The target was a PadR-family transcription regulator from Bacillota, possibly represented by a single domain. The site engaged by the binder, a nanobody, ran across the target's strands and onto the adjoining helices and loops.

Target sequence: MAREKYQTLTEQMFYILICLKNEACGVDIMKMAAELTDGRVLIGPGTLYSLLDNFVKEKMIIETKTENRKKSYIITNLGEEMLEKEYRRLTKQKSDYEALVKGGGQDER

Starting nanobody: EVQLVESGGRLVRTGGSLRLSCAASGSLSSFNDIGWFRQAPGKEREVVALIYSTDGRTWHADFVKGRFTISRDNAKNTVYLQMNSLKPEDTAVYYCAAISRETVKTYWGQGTQVTVSS

Computed backbone of the complex, before any changes:
């Protein structure tokens, strides 16, 4: 099940799900992920379609249409749950780093 | 053991309107997602509209945007699809589907036929 399988999300998985908060096809996802991250997150077609197939199987996204071999997808409630869970995990990590490494410089304004 | 029963499909003329209903045997709150799908002969099933049960947000496919509206009545455990400005290409069997919040199991209705004539 998705909740057991995806206790964390890779950065590629994270941005795929963000892109699919609106309906999109694979080519659009690759473009949007690169644009949103200024080229830091690049997703190859093989990796992308493998992840999309798994996300459909785990019901994190659904296929909305197929036009001339071009499949489009959109996120489900479960996919949004997984995205939110990862967001909270990352927020905690950021907070821990700030508190324990940066020392929480209260006098720095 | 959730049951979904669609109703309201019939023959209508181009430009006409029709409202489909999907009655659930239990509370709609037990689902994460509820939606309408359609399948024309010889074609793959495609999603028409969704309700994200967590926040009530809706989504509609581009080919029906502005013409179809999904809605729900929680007191009646019923989901609706209001279909306006119908076109011959809207002819299909329309299915109601829902994904269980807890089990992530998908439940499908039996379908209701919509036929749009010239």
């Amino acid at each position: 099940m998705a909740r057991e399988k995806y206790q964390t999300l890779t950065e590629q998985m994270f941005y795929i799900l963000i892109c699919l908060k609106n309906e999109a096809c694979g080519v659009d996802i690759m473009k949007m992920a690169a644009e949103l991250t200024d080229g830091r997150v690049l997703i190859g077609p093989g990796t992308l379609y493998s992840l999309l197939d798994n996300f459909v199987k785990e019901k994190m996204i659904i296929e909305t249409k197929t036009e001339n071999r071009k499949k489009s997808y959109i996120i489900t409630n479960l996919g949004e749950e997984m995205l939110e869970k990862e967001y909270r995990r990352l927020t905690k990590q950021k907070s821990d780093y700030e508190a324990l490494v940066k020392g929480g410089g209260q006098d720095e304004r | 053991e959730v049951q979904l029963v669609e109703s309201g499909g019939r023959l209508v003329r181009t430009g006409g309107s029709l409202r489909l209903s999907c009655a659930a045997s239990g509370s709609l709150s037990s689902f994460n997602d509820i939606g309408w799908f359609r399948q024309a002969p010889g074609k793959e099933r495609e999603v028409v509209a969704l309700i994200y049960s967590t926040d009530g947000r809706t989504w509609h496919a581009d080919f029906v945007k502005g013409r179809f509206t999904i809605s729900r009545d929680n007191a009646k455990n019923t989901v609706y699809l209001q279909m306006n400005s119908l076109k011959p290409e809207d002819t299909a069997v329309y299915y109601c589907a829902a994904i269980s919040r807890e089990t992530v199991k998908t439940y499908w209705g039996q379908g209701t036929q919509v036929t749009v004539s010239s």

Residues are numbered sequentially along each chain, not by an antibody scheme. All structures and outcomes were computed rather than measured, and real binding may differ. Each candidate was made from, and compared with, the best design so far, called the reference.

## Candidate 1: W59M

W59, in the binder's CDR2, lay against target E23, T64 and I74. W59M left the predicted hold on the target far looser than the reference's. No reliable binding arrangement emerged, perhaps because a flexible methionine could not replace the broad indole ring.

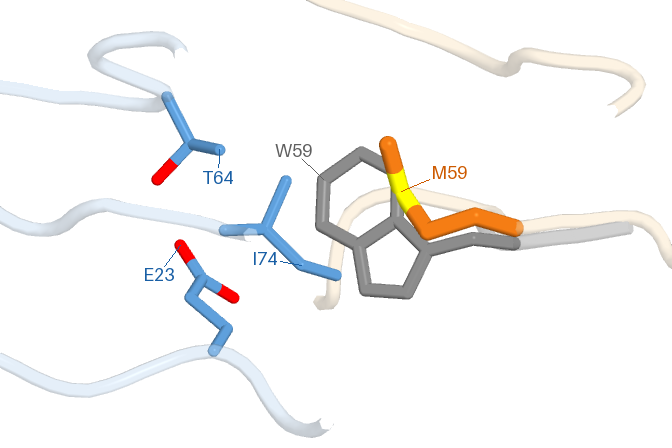
W59M laid onto the reference pose beside target E23, T64 and I74, with the old side chain gray, the new one orange and target residues blue. Here and below, any dashes link polar atoms that lie close in one sampled model; the description keeps to bonds found in a majority of the models.

## Candidate 2: W59V

W59V put a small, branched residue in place of the same tryptophan. The predicted outcome was a large loss, and the binder's placement was again uncertain. Hydrophobic character alone was apparently insufficient here.

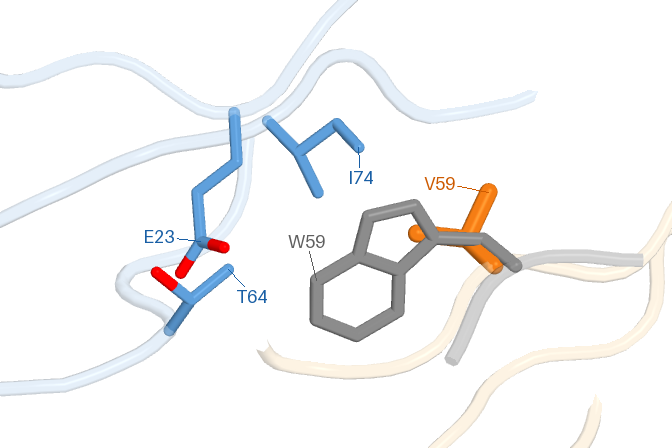
W59V near target E23, T64 and I74.

## Candidate 3: R57K/V104T

In CDR2, R57 formed a salt bridge with target E80, close to the like-charged K21. In CDR3, V104 touched target M1, K59 and L78, and its backbone hydrogen-bonded to K59. With R57K/V104T, the binder was expected to bind more loosely. Its pose was unresolved, and either lysine's shorter reach or threonine's polarity could have been responsible.

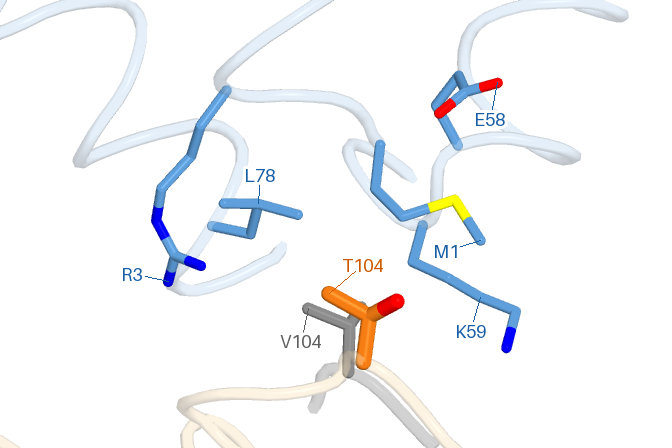
V104T near target M1, R3, E58, K59 and L78.

## Candidate 4: D33G/L50Q

D33 in CDR1 rested on target T76 and N77 and hydrogen-bonded to the N77 backbone, while L50 in CDR2 met target I62. D33G/L50Q left the modelled hold much looser, with no dependable pose. Removing a hydrogen-bonding side chain and making a nonpolar contact polar were both plausible costs.

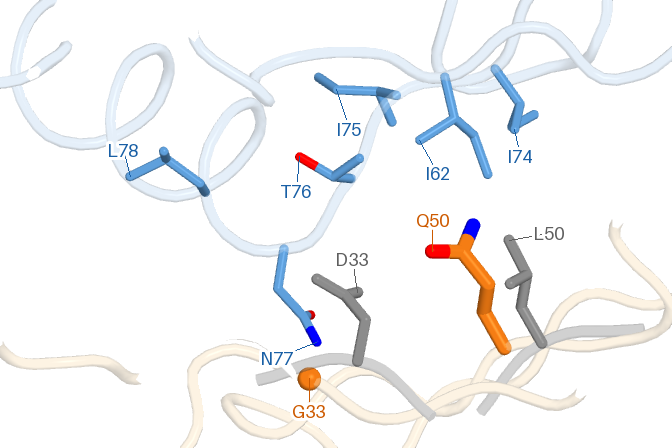
D33G/L50Q near target I62 and I74 through L78.

## Candidate 5: S53H

S53 in CDR2 only grazed target N77. Against the reference, the computed outcome for S53H was a wash, and the mutation was not kept. Histidine also just brushed N77, which suggested that it fitted without adding anything.

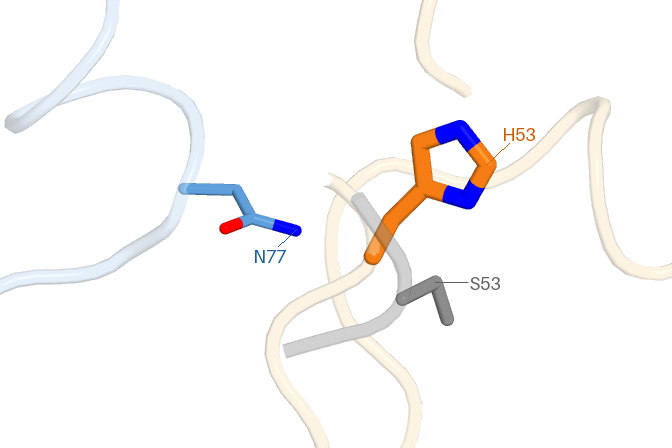
S53H beside target N77.

## Candidate 6: Y52N

Y52 in CDR2 hydrogen-bonded to the backbone of target I75 and lay on T76 and N77. With Y52N, the binder was predicted to bind far more loosely. It could not be placed reliably, probably because asparagine lacked the reach and surface of tyrosine.

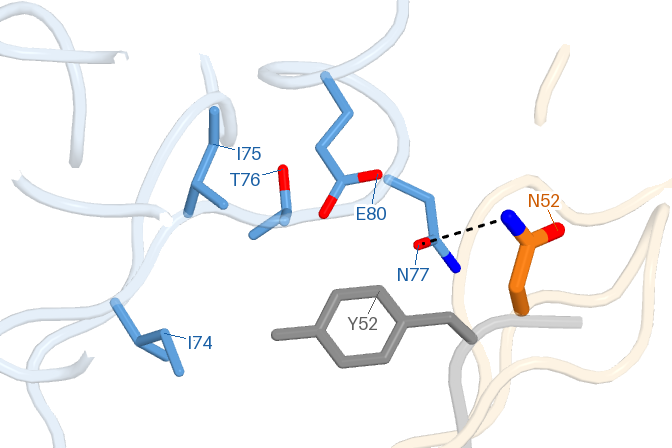
Y52N near target I74 through N77 and E80.

## Candidate 7: T103F

T103 in CDR3 made only glancing contact with target M1. T103F left the predicted hold tighter, and this candidate became the reference.

Phenylalanine found no consistent partner. Elsewhere, binder S53 and T54 gained hydrogen bonds to target N77, and binder D55 no longer sat near the like-charged target E80. Binder N32 lost its packing on N77, and V104 its backbone bond to target K59. The benefit may have been indirect, since the contacts of F103 did not explain it.

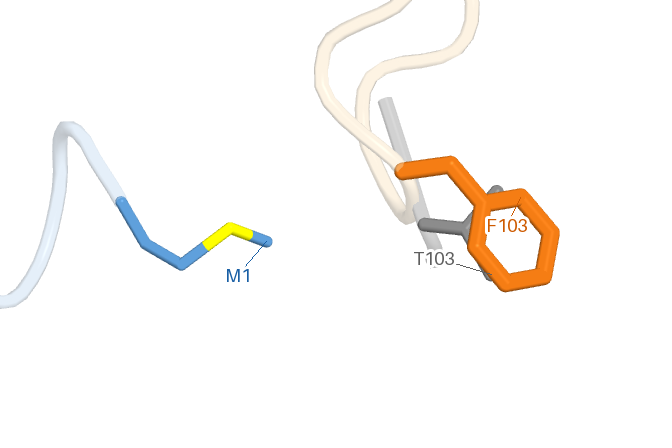
T103F beside target M1.

## Candidate 8: S53R/V104A

Binder S53 now hydrogen-bonded to target N77 through both backbone and side chain, while V104 lay against target M1, E58, K59 and L78. The modelled outcome for S53R/V104A was a large loss. No clear pose remained. Arginine may have crowded N77, or alanine may have left a gap, but the two effects could not be separated.

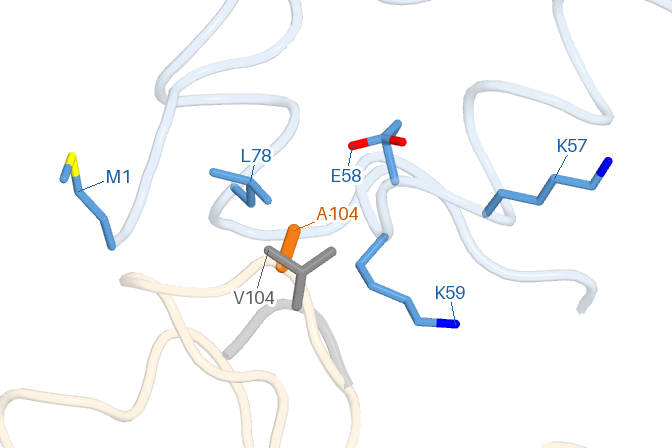
V104A near target M1, K57, E58, K59 and L78.

## Candidate 9: R101W

R101 in CDR3 lay along target N77 and L78, and its backbone hydrogen-bonded to target R3. Once R101W was introduced, the binder was expected to bind far more loosely. Its position became uncertain, possibly because a rigid, neutral ring suited this spot less than a flexible, positive chain.

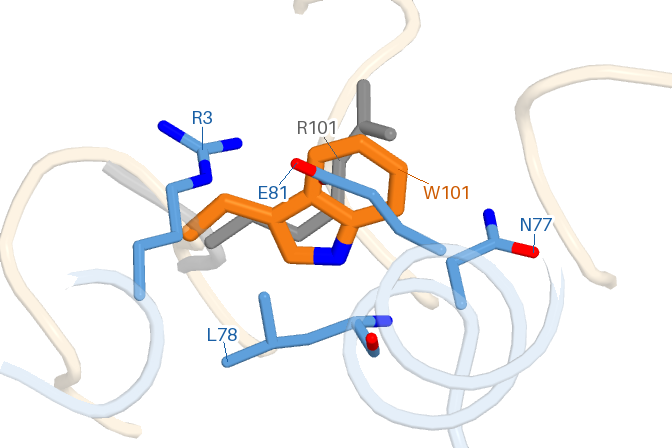
R101W near target R3, N77, L78 and E81.

## Candidate 10: F103Y/V104P

Binder F103 had no regular partner, whereas V104 touched target M1, E58, K59 and L78. F103Y/V104P left the computed hold far looser, without a trustworthy pose. Proline may have distorted CDR3 by restricting its backbone, although a cost from the tyrosine could not be excluded.

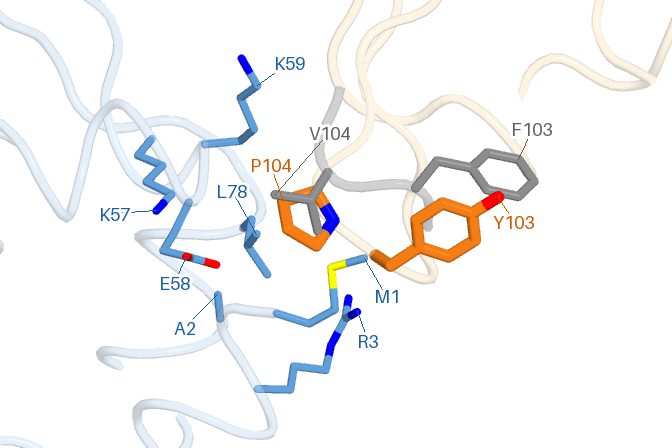
F103Y/V104P near target M1 through R3, K57 through K59, and L78.

## Candidate 11: N32Y/S53I

N32 in CDR1 no longer had a consistent contact, and binder S53 hydrogen-bonded to target N77. The predicted outcome for N32Y/S53I was a gain, and both mutations entered the reference.

Y32 hydrogen-bonded to target R3 and E81 and covered N77 and L78, while I53 kept only the backbone bond to N77. Binder D33, Y52 and I99 gained packing on target T76, E80 and K59, respectively, as binder T54 and R101 gave some up. Tyrosine's reach offered a likely explanation, but neither mutation was tested alone.

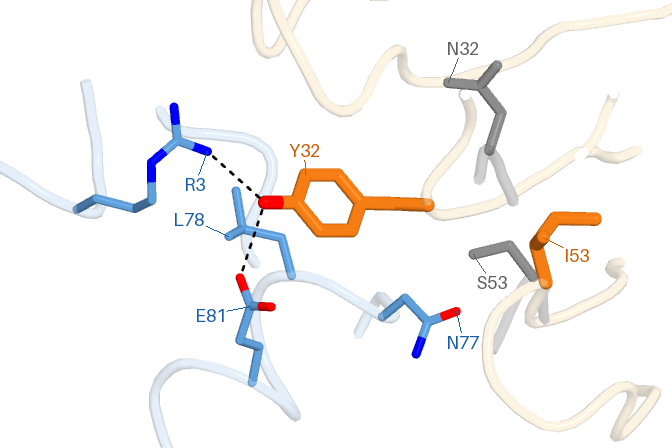
N32Y/S53I near target R3, N77, L78 and E81.

## Candidate 12: R57L

Binder R57 still paired with target E80, near K21. With R57L, the binder was modelled to bind more loosely. Leucine made no lasting contact, and binder D55 again came close to E80. The salt bridge was probably worth more than any relief from repulsion by K21.

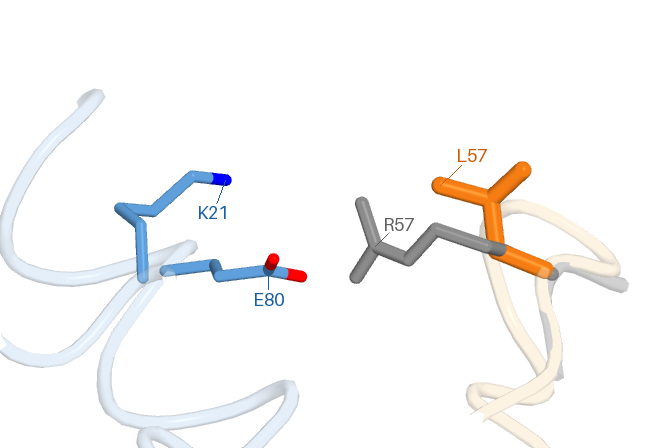
R57L near target K21 and E80.

## Candidate 13: Y32H

Binder Y32 bridged target R3 and E81 while lying on N77 and L78. Y32H left the expected hold much looser, and the pose was unresolved. The smaller ring probably could not span the same partners, although that did not explain the size of the loss, since earlier designs had docked with asparagine here.

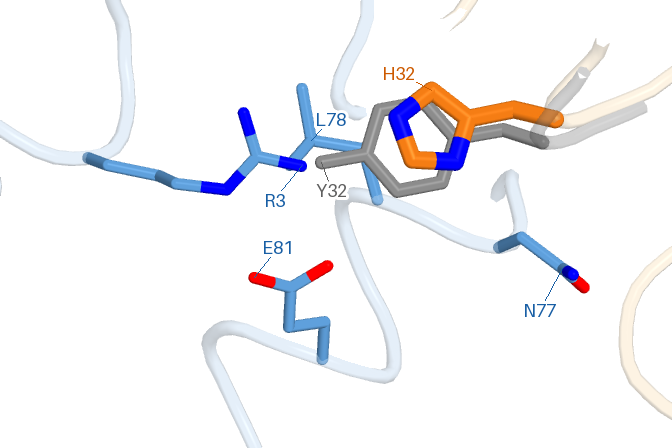
Y32H near target R3, N77, L78 and E81.

## Candidate 14: T54S/T106D

T54 in CDR2 hydrogen-bonded to target N77, and T106 in CDR3 to target K59. The computed outcome for T54S/T106D was a loss.

Serine preserved the N77 bonds, D106 formed a salt bridge with K59, and binder D62 formed another with target K65. However, hydrogen bonds from binder E44, V47 and I53 to target T66, T64 and N77, respectively, disappeared. The new ion pairs apparently did not compensate.

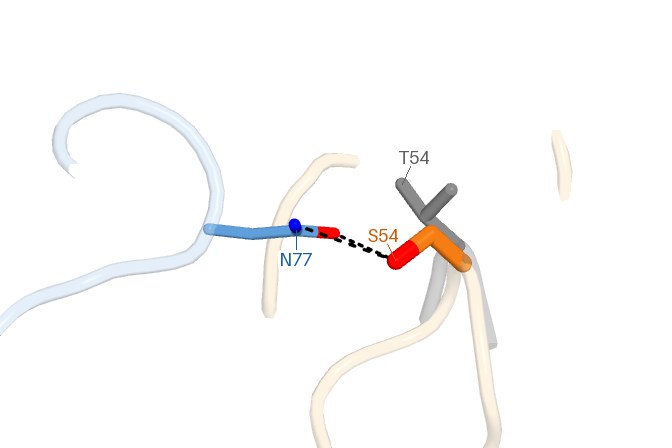
T54S beside target N77.

## Candidate 15: I53L

Binder I53 met target N77 through a backbone hydrogen bond. With I53L, the binder was predicted to bind more loosely. That bond survived, but binder E44 lost its bond to target T66, and Y52 and I99 lost packing on target E80 and T76, respectively. Side-chain shape may have influenced how the loop sat.

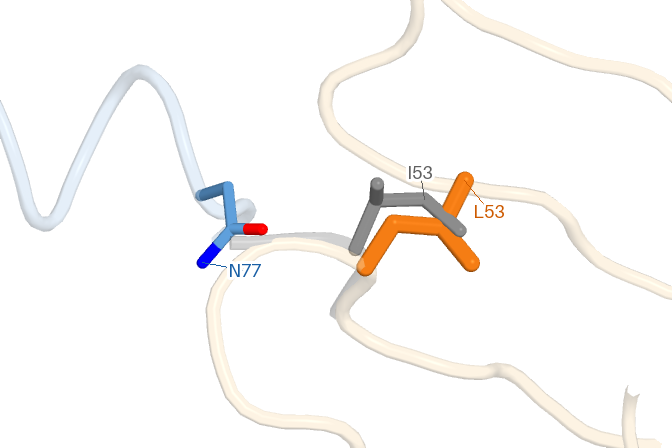
I53L beside target N77.

## Candidate 16: Y52N

In the current reference, binder Y52 touched target E80 as well as T76 and N77, and still bonded to the I75 backbone. Y52N left the modelled hold far looser. As before, no reliable pose emerged, suggesting that the intervening mutations had not made this tyrosine dispensable.

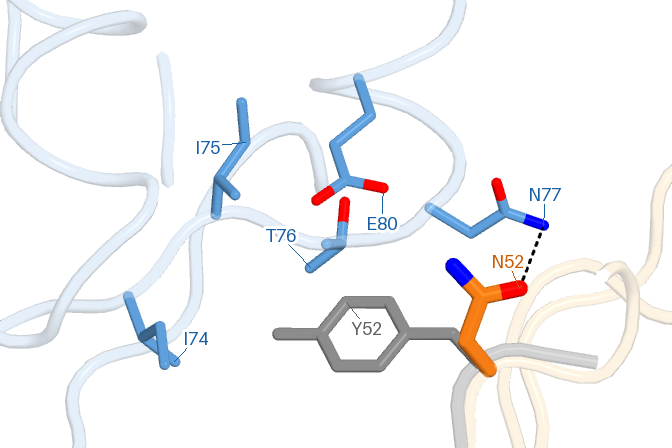
Y52N near target I74 through N77 and E80.

## Candidate 17: T106D

T106D, now on its own, replaced the binder threonine that hydrogen-bonded to target K59. The predicted outcome was a loss. Aspartate packed against K59 and formed a salt bridge with it, while binder I99 lost contact with target T76. Stripping water from the carboxylate may have cost more than the ion pair returned.

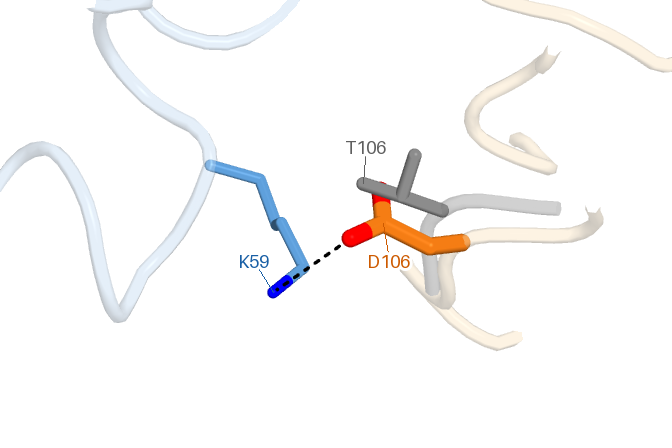
T106D beside target K59.

## Candidate 18: D33N

Binder D33 rested on target T76 and N77 and hydrogen-bonded to the N77 backbone. With D33N, the binder was expected to bind more tightly, and this candidate became the reference.

Asparagine kept the hydrogen bond and the T76 contact, though not the packing on N77. Binder F37 and I99 replaced V47 against target I62. A neutral amide probably supplied the same bond at a lower cost of burial than a charged carboxylate.

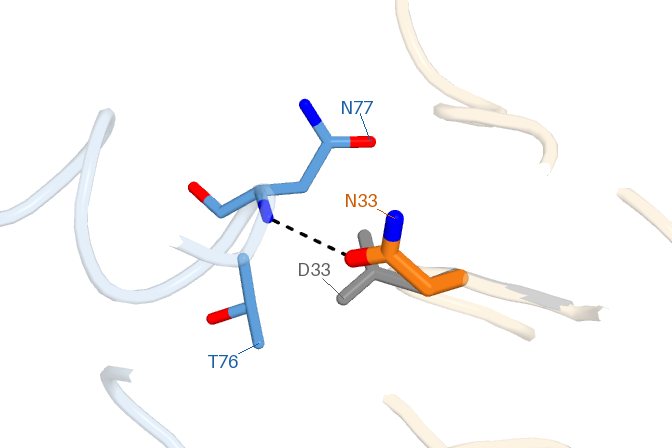
D33N near target T76 and N77.

## Candidate 19: W59V

Binder W59 still covered target E23, T64 and I74. In this background, W59V left the predicted hold far looser. The binder again lacked a credible pose, consistent with a continuing need for the large ring.

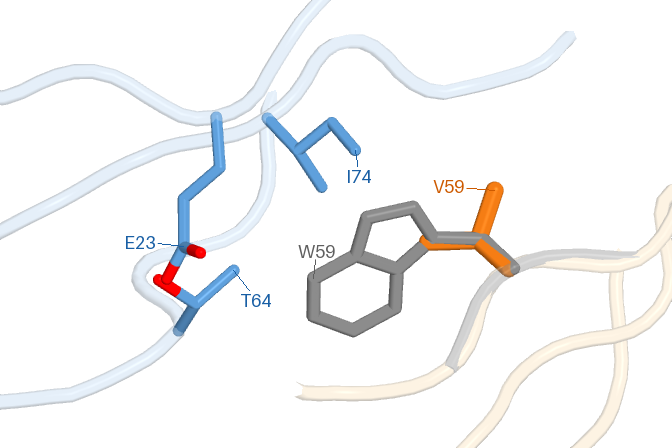
W59V laid onto the reference pose beside target E23, T64 and I74.

## The resulting design and the target's preferences

Candidate 18 was the best overall. It carried N32Y/D33N/S53I/T103F and was predicted to bind far better than the starting nanobody, through a confidently modelled interface.

Final sequence: EVQLVESGGRLVRTGGSLRLSCAASGSLSSFYNIGWFRQAPGKEREVVALIYITDGRTWHADFVKGRFTISRDNAKNTVYLQMNSLKPEDTAVYYCAAISREFVKTYWGQGTQVTVSS

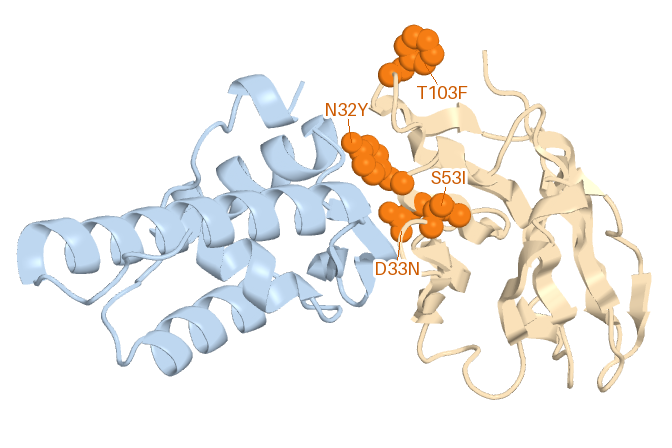
The final complex, with the target pale blue, the binder pale orange and side chains that differ from the start as orange spheres.

The predictions favored large aromatic side chains at binder positions 32, 52 and 59. In the final model, Y32 covered target N77, L78 and E81, Y52 reached the target I75 backbone, and W59 lay over target E23, T64 and I74. Target N77 was a hub for hydrogen bonds from binder N33, I53 and T54, with a neutral amide preferred at 33 and isoleucine over leucine at 53.

Around this core, the favored design paired binder R57 and R101 with target E80 and E81, and set nonpolar F37, L50 and I99 against target I62. It kept binder V104 and T106 beside target K59, and carried phenylalanine at 103 despite its lack of direct contact. The predictions argued against shrinking the interface aromatics, replacing either arginine with a hydrophobic residue, or placing aspartate at 33 or 106. Mutations at 50 and 104 also fared poorly, though they were tested only in pairs.